An antibody against this face of acylphosphatase has a mixed chemical problem to solve. Strands present aromatic rings among acidic and polar side chains, while neighbouring helices carry charges of both signs, so the binder must cover the rings without leaving buried polar groups unpaired.

Target sequence: MNKRIEAIIHGRVQGVAFRYYTDKQARLLGLCGWVANRPDGTVRVVAEGPEPNLRKFAEWLHQGPPAARVDFVDLNWLDATGEFRDFTIRG

Starting antibody Fv: VH: QVQLVQSGAEVKKPGASVKVSCKAFGYTFTDFVMHWVRQAPGQGLEWVGWIFPFKGRTKYAQKFQGRVTMTRDTSISTAYMELSRLRSDDTAVYYCARNLEDLRYTAMAVWGQGTMVTVSS VL: DIQMTQSPSSVSASVGDRVTIACRASQDISDYLNWYQQRPGKAPQLLIYAADTLQSGVPSRFSGSGSGTDFTLTINSLQPEDFATYYCQQSYNYPYTFGGGTKLEIK

Co-folded model of the target and the binder:
């Protein structure tokens, strides 16, 4: 069953290739959606796909890439909208 | 020992505001989300919101949006919850509660003793 | 909002009994389900998170199970200190809602 997560990643998470590795992880897991840096220093992620794959993706978001320090992940589950065809980096 | 100590009981009139404090001991205050939960007399538990003390970011239950403000003072490891335009159905015990250490999950692992707020005319 | 329905609202049992408390979510919440114990006049205490993971320091006679919409808290070999009200709570999506509570009375 397809689900959706929306996450805001807090910590030292910009300037550490977070978006690049997020895109790589999402594509590996067959997920659609997007990732962006926010002006407040956080990273925002929206992803849709099978729940087991989204759970693996969410677990990775709590770790982040090697250079990141993830302090807190504000993550919520929703029903999938089906609006995405690919995973993209938006900002 | 990890511990949360809250300010004392308050009696308020309708239309007033109340500010409850929650002082953290025994852990790094800025590392963990602090939740606020209330319990009306003889009733169940209701989540009000959380604050992440590191940068002071907050999330509020929509029901309280516009009436609640959560803040913190990291120099004294203290979180605050202010509720404005009080009404009689805001009468409750207000708890602060720290999130558990496993960052993958949201659960209220350490609780303050509670602060009774009574709103009556 | 996700509604959490607990049953029964109260239960009486004897020391040594096995007690089961049910919690149903109004939608699939995966395993994002917590259980709390609240003794009279005290703050709640976390017992179980992630549906079945025991919080540190909680006696092994407590266990949780379920996924999706239906969840169960089980207390094996009930002790006198287990007299309390038990709440389930979902952490799947905002607002984080609690069940109405189950009051456990020890005889």
């Amino acid at each position: 069953m397809n689900k959706r997560i929306e996450a805001i990643i807090h910590g030292r998470v910009q300037g550490v290739a977070f978006r690049y590795y997020t895109d790589k992880q999402a594509r590996l897991l067959g997920l659609c959606g997007w990732v962006a840096n926010r002006p407040d220093g956080t990273v925002r992620v929206v992803a849709e796909g099978p729940e087991p794959n989204l759970r693996k993706f969410a677990e990775w978001l709590h770790q982040g890439p090697p250079a990141a320090r993830v302090d807190f992940v504000d993550l919520n589950w929703l029903d999938a909208t089906g609006e995405f065809r690919d995973f993209t980096i938006r900002g | 020992q990890v511990q949360l100590v809250q300010s004392g009981a308050e009696v308020k009139k309708p239309g007033a505001s109340v500010k409850v404090s929650c002082k953290a001991f025994g852990y790094t205050f800025t590392d963990f989300v602090m939740h606020w939960v209330r319990q009306a007399p003889g009733q169940g538990l209701e989540w009000v919101g959380w604050i992440f003390p590191f940068k002071g970011r907050t999330k509020y239950a929509q029901k309280f949006q516009g009436r609640v403000t959560m803040t913190r003072d990291t120099s004294i490891s203290t979180a605050y919850m202010e509720l404005s335009r009080l009404r009689s159905d805001d009468t409750a015990v207000y708890y602060c509660a720290r999130n558990l250490e496993d960052l993958r999950y949201t659960a209220m692992a350490v609780w303050g003793q509670g602060t009774m707020v009574t709103v009556s005319s | 909002d996700i509604q959490m329905t607990q049953s029964p609202s109260s239960v009486s049992a004897s020391v040594g009994d096995r007690v089961t408390i049910a919690c149903r979510a109004s939608q699939d919440i995966s395993d994002y389900l917590n259980w709390y114990q609240q003794r009279p006049g005290k703050a709640p205490q976390l017992l179980i998170y992630a549906a079945d993971t025991l919080q540190s320091g909680v006696p092994s006679r407590f266990s949780g199970s379920g996924s999706g919409t239906d969840f169960t808290l089980t207390i094996n070999s009930l002790q006198p200190e287990d007299f309390a009200t038990y709440y389930c709570q979902q952490s799947y999506n905002y607002p984080y809602t609690f069940g109405g509570g189950t009051k456990l009375e020890i005889k």

Nothing here has been measured: all structures and binding effects are computed predictions. Numbering is sequential along each chain, with antibody residues marked VH or VL and target residues unmarked. Each round alters the template, the best design so far.

Round 1 makes VH p.Arg104Thr in CDR-H3, where the arginine rests against the target's helical His62. Predicted binding is reduced, and the starting design remains the template. The variant has no dependable modelled placement, so its contacts cannot explain the loss.

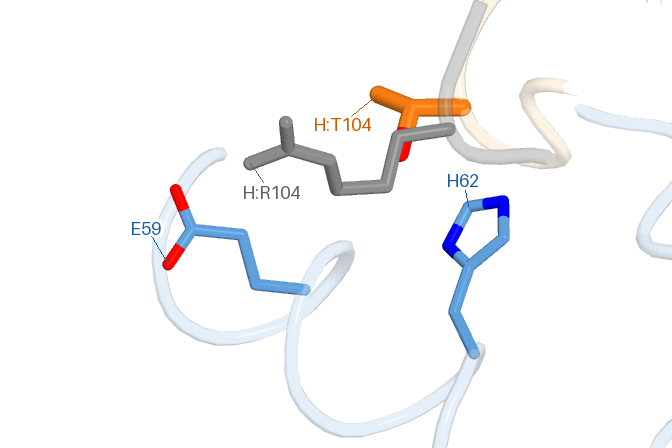
VH p.Arg104Thr near Glu59 and His62, with the old side chain gray, the new one orange and target residues blue. The close-ups each come from a single predicted structure, whose polar contacts are dashed; the text counts only contacts that most of the models share.

Round 2 combines VH p.Leu103Lys / VL p.Tyr94Thr. The leucine's backbone hydrogen-bonds to His62, while the tyrosine lies against Asp74 and Asn76 and hydrogen-bonds to the former. The modelled interaction gets much stronger, making this the template. VH Lys103 keeps the backbone bond, VL Thr94 forms its own to Asn76, and VH Lys59 gains a salt bridge with Asp74. Removing the bulky ring may free Asp74 for that pairing, although neither substitution is tested alone.

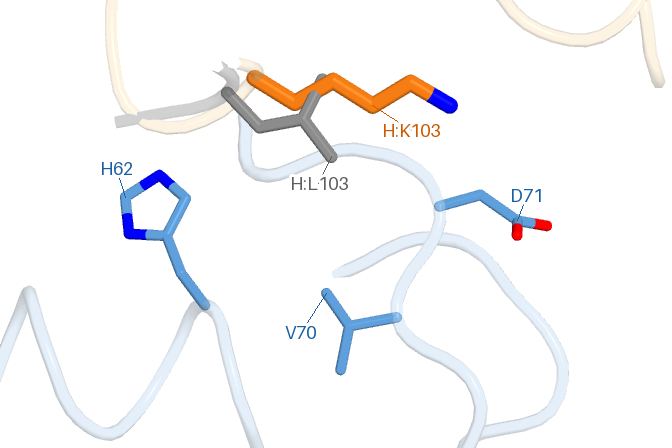
VH p.Leu103Lys with His62, Val70 and Asp71.

In round 3, VH p.Val33Phe enlarges a CDR-H1 side chain that touches Phe72. The predicted effect is negative, so valine stays. The phenylalanine finds no stable target contact, VH Phe52 leaves His10, and VH Arg104 stops packing against His62. A large ring here probably unsettles the surrounding loops.

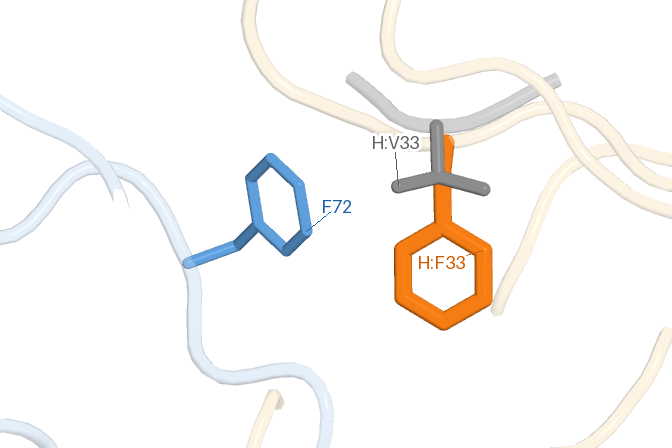
VH p.Val33Phe beside Phe72.

Round 4 brings VL p.Tyr92Lys / VL p.Thr94Asn into CDR-L3. The tyrosine lies against Trp77 and pairs with it backbone to backbone, and the threonine's backbone bonds to Asn76. Together the substitutions are predicted to diminish binding greatly, and both are dropped. No reliable complex emerges, though losing aromatic cover for Trp77 is a plausible cost.

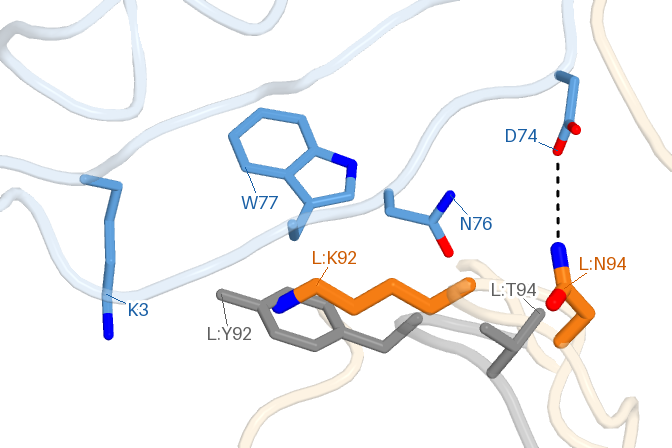
VL p.Tyr92Lys / VL p.Thr94Asn with Lys3, Asp74, Asn76 and Trp77.

Round 5 tests VH p.Asp31Glu / VL p.Asn93Ile. The aspartate only grazes Asp71, whereas the asparagine touches Asn76 and hydrogen-bonds to Trp77's backbone. The modelled interaction gets weaker, and the template stands. VH Glu31 remains peripheral, and VL Ile93 still touches Asn76 but cannot supply the hydrogen bond, a likely contributor. Elsewhere, VH Lys103 meets Asp71, and VH Arg104 exchanges a Glu59 salt bridge for a backbone bond to His62.

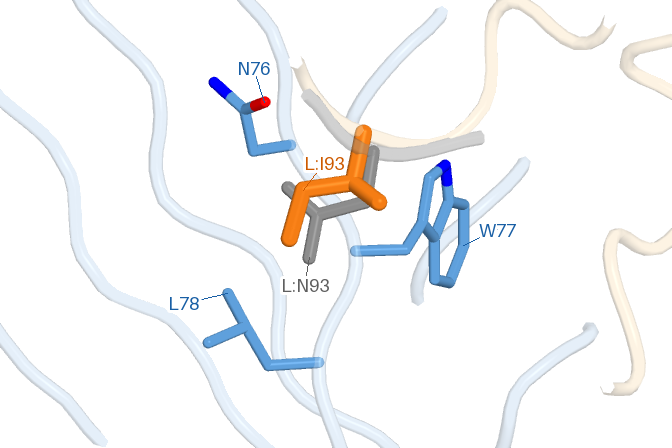
VL p.Asn93Ile alongside Asn76, Trp77 and Leu78.

Round 6, VH p.Trp50Arg, replaces the CDR-H2 indole lying across Phe72 and Asp74. Predicted binding is sharply reduced, so tryptophan is retained. The arginine variant's placement is uncertain. Although it could in principle pair with Asp74, a flexible cation presumably cannot replace a broad ring against Phe72.

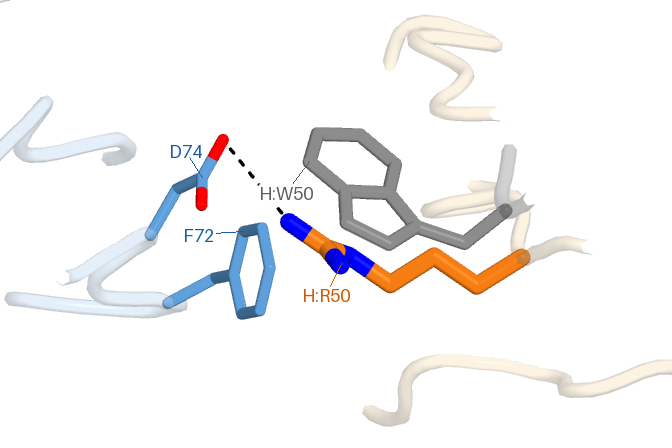
VH p.Trp50Arg with Phe72 and Asp74.

Round 7 applies VH p.Phe52Asn / VH p.Lys103Leu. The phenylalanine contacts His10, Asp71 and Phe72, and the lysine's backbone bonds to His62. The predicted effect is strongly negative, and neither is kept. There is no trustworthy structure to inspect. Leucine makes the same backbone bond in the starting design, which casts suspicion on the missing ring without isolating it.

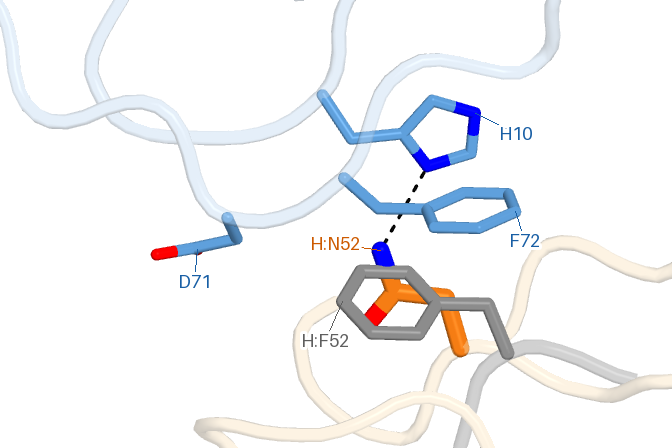
VH p.Phe52Asn among His10, Asp71 and Phe72.

Round 8 makes VL p.Tyr32Phe / VL p.Asn93Tyr. The CDR-L1 tyrosine both touches and hydrogen-bonds to Trp77, while the asparagine bonds to that residue's backbone beside Asn76. The modelled interaction gets far weaker, leaving the template as it is. New contacts cannot be assigned with confidence, but a bulky ring may fit poorly in the asparagine's place.

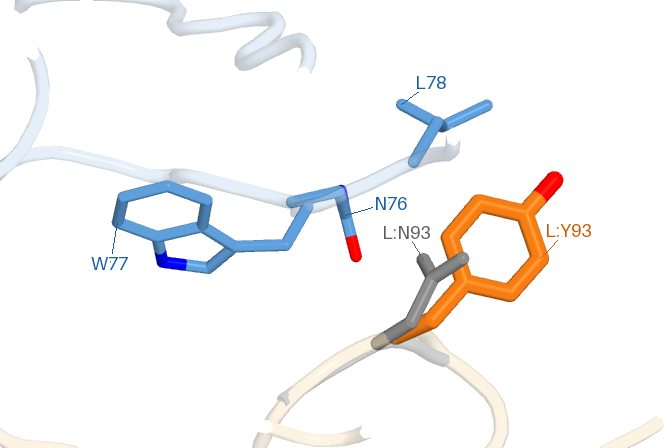
VL p.Asn93Tyr near Asn76, Trp77 and Leu78.

Round 9 pairs VH p.Lys103Tyr / VL p.Tyr92Met, at positions whose backbones bond to His62 and Trp77 respectively, with the VL ring also covering Trp77. Predicted binding is greatly reduced, and the pair is discarded. Without a dependable structure the cause stays open, though this variant, like that of round 4, lacks a ring at VL 92.

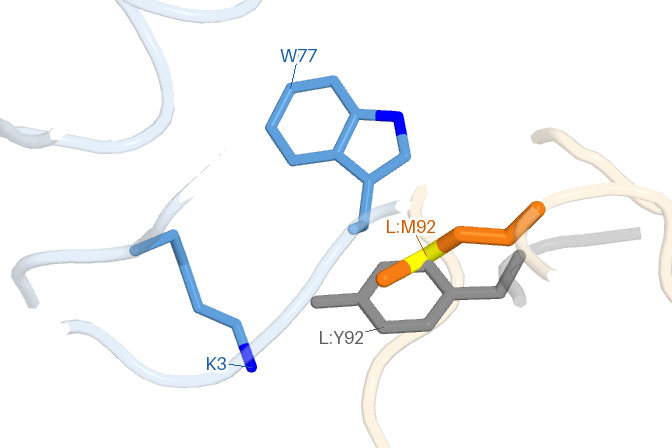
VL p.Tyr92Met with Lys3 and Trp77.

In round 10, VH p.Phe54Lys replaces a CDR-H2 ring that merely brushes Arg69. The substitution is predicted to boost binding substantially and joins the template. The lysine lies against Asp71 and forms a salt bridge with it. That pairing apparently outweighs both the nearby positive charge of Arg69 and the loss of VH Phe52's contact with His10.

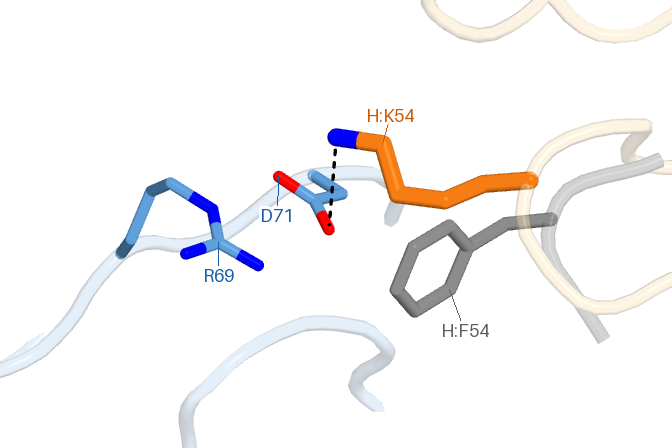
VH p.Phe54Lys beside Arg69 and Asp71.

Round 11 tries VL p.Asn93Asp, changing the amide that touches Asn76 and bonds to Trp77's backbone. The predicted effect is strongly negative, so asparagine stays. The aspartate bonds to Asn76 instead, as does VH Lys59, while VL Thr94 loses its backbone bond there. Despite its similar shape, a carboxylate cannot donate a hydrogen bond, which may explain the rearrangement.

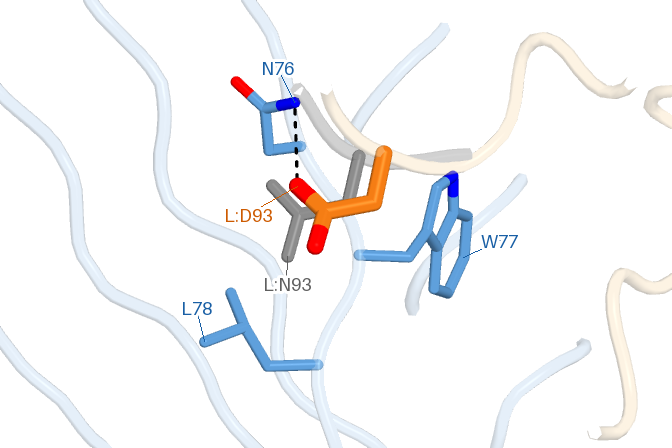
VL p.Asn93Asp with Asn76, Trp77 and Leu78.

Round 12, VL p.Tyr32Phe / VL p.Tyr92Phe, removes the hydroxyls from rings flanking Trp77. VL Tyr32 hydrogen-bonds to it and also touches Arg55, while VL Tyr92 pairs with its backbone. Predicted binding is reduced, and both tyrosines remain. The new rings preserve the packing and backbone pairing, and VL Phe92 also reaches Leu78. The hydrogen bond from VL 32 disappears, but its share of the loss cannot be separated out.

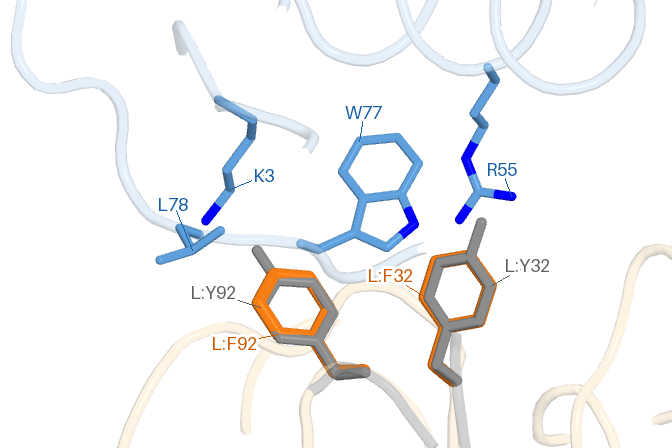
VL p.Tyr32Phe / VL p.Tyr92Phe with Lys3, Arg55, Trp77 and Leu78.

Round 13 combines VH p.Arg104Thr / VL p.Tyr32Phe. Here the arginine bridges to Glu59 and rests on His62, and the tyrosine contacts Arg55 and Trp77. Predicted binding is essentially unchanged, and the template is kept. Threonine still touches His62, and phenylalanine still touches Arg55 and Trp77, but the salt bridge and hydrogen bond are gone. Packing may matter more than either bond, though the threonine's cost in round 1 suggests that context counts.

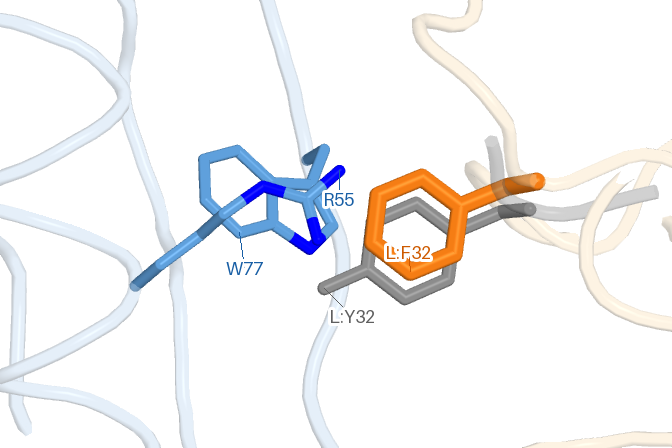
VL p.Tyr32Phe near Arg55 and Trp77.

Round 14 changes that same partner of Glu59 and His62 through VH p.Arg104Asn. The modelled interaction gets weaker, so arginine stays. Asparagine hydrogen-bonds to His62 but loses the packing and the salt bridge. Comparison with round 13 suggests that the packing is the greater loss.

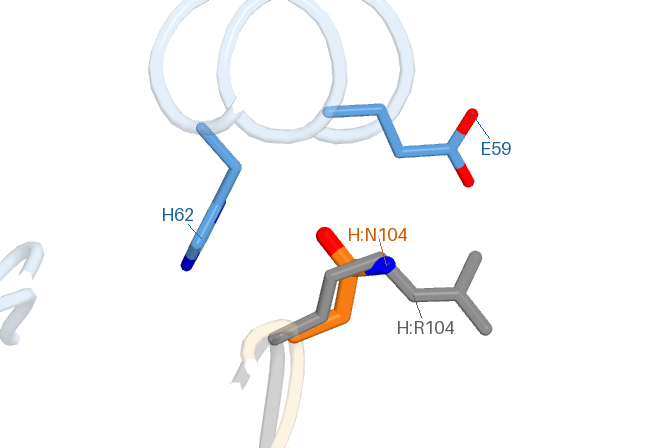
VH p.Arg104Asn with Glu59 and His62.

Round 15 introduces VH p.Arg57Gln / VL p.Ser30Gln. The arginine touches His10 and engages the loop residue Asp40 through packing, a salt bridge and a bond to its backbone. The serine hydrogen-bonds to Glu51 and Arg55. Predicted binding is improved, and both enter the template. VH Gln57 gives up Asp40 but touches and hydrogen-bonds to His10, which VH Phe52 also regains. VL Gln30 keeps the Arg55 bond and lies against Glu51 and Trp77. Better coverage at either site could account for the gain.

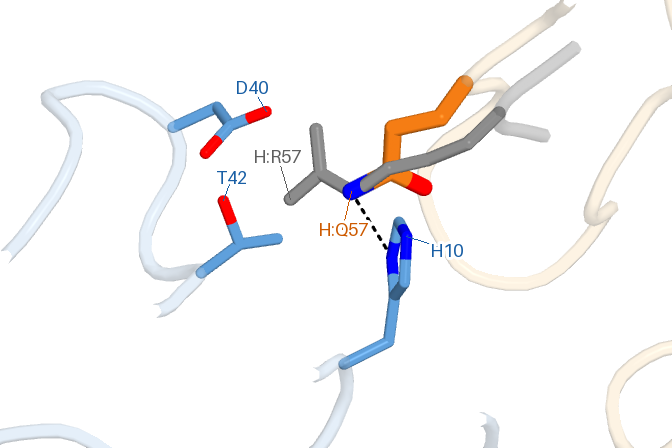
VH p.Arg57Gln among His10, Asp40 and Thr42.

The best design overall carries VH p.Phe54Lys / VH p.Arg57Gln / VH p.Leu103Lys / VL p.Ser30Gln / VL p.Tyr94Thr. Its interface is confidently modelled, and its predicted binding is greatly improved over the start.

Final sequence: VH: QVQLVQSGAEVKKPGASVKVSCKAFGYTFTDFVMHWVRQAPGQGLEWVGWIFPKKGQTKYAQKFQGRVTMTRDTSISTAYMELSRLRSDDTAVYYCARNLEDKRYTAMAVWGQGTMVTVSS VL: DIQMTQSPSSVSASVGDRVTIACRASQDIQDYLNWYQQRPGKAPQLLIYAADTLQSGVPSRFSGSGSGTDFTLTINSLQPEDFATYYCQQSYNTPYTFGGGTKLEIK

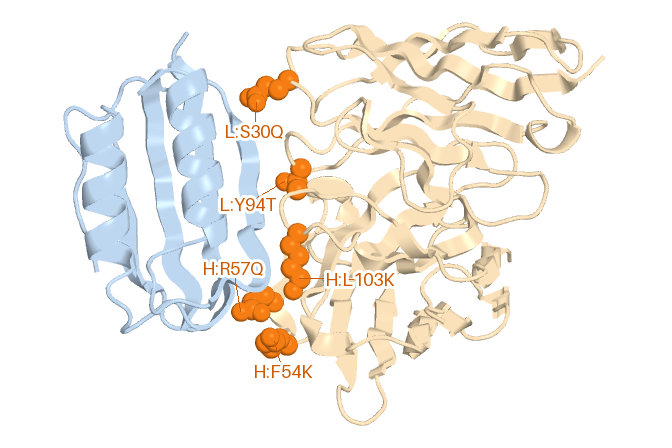
The whole final complex, with the target pale blue, the antibody pale orange and side chains that differ from the start as orange spheres.

Against this target, the predictions favor aromatic cover for Phe72 and Trp77. Phe72 takes VH Trp50 and VH Phe52 beside a small VH Val33. Trp77 takes rings at VL 32 and VL 92, with tyrosine the safest choice, and a neutral amide at VL 93 to bond to its backbone.

Around this core, they favor lysines at VH 54 and VH 59 facing Asp71 and Asp74, and a side chain at VH 104 that rests against His62. VL Thr94 with VH Lys103, and VH Gln57 with VL Gln30, are supported only as pairs. The changes to avoid, as modelled, are bulk at VH 33, replacement of VL Asn93, and the exchange of core rings for flexible or polar nonaromatic side chains.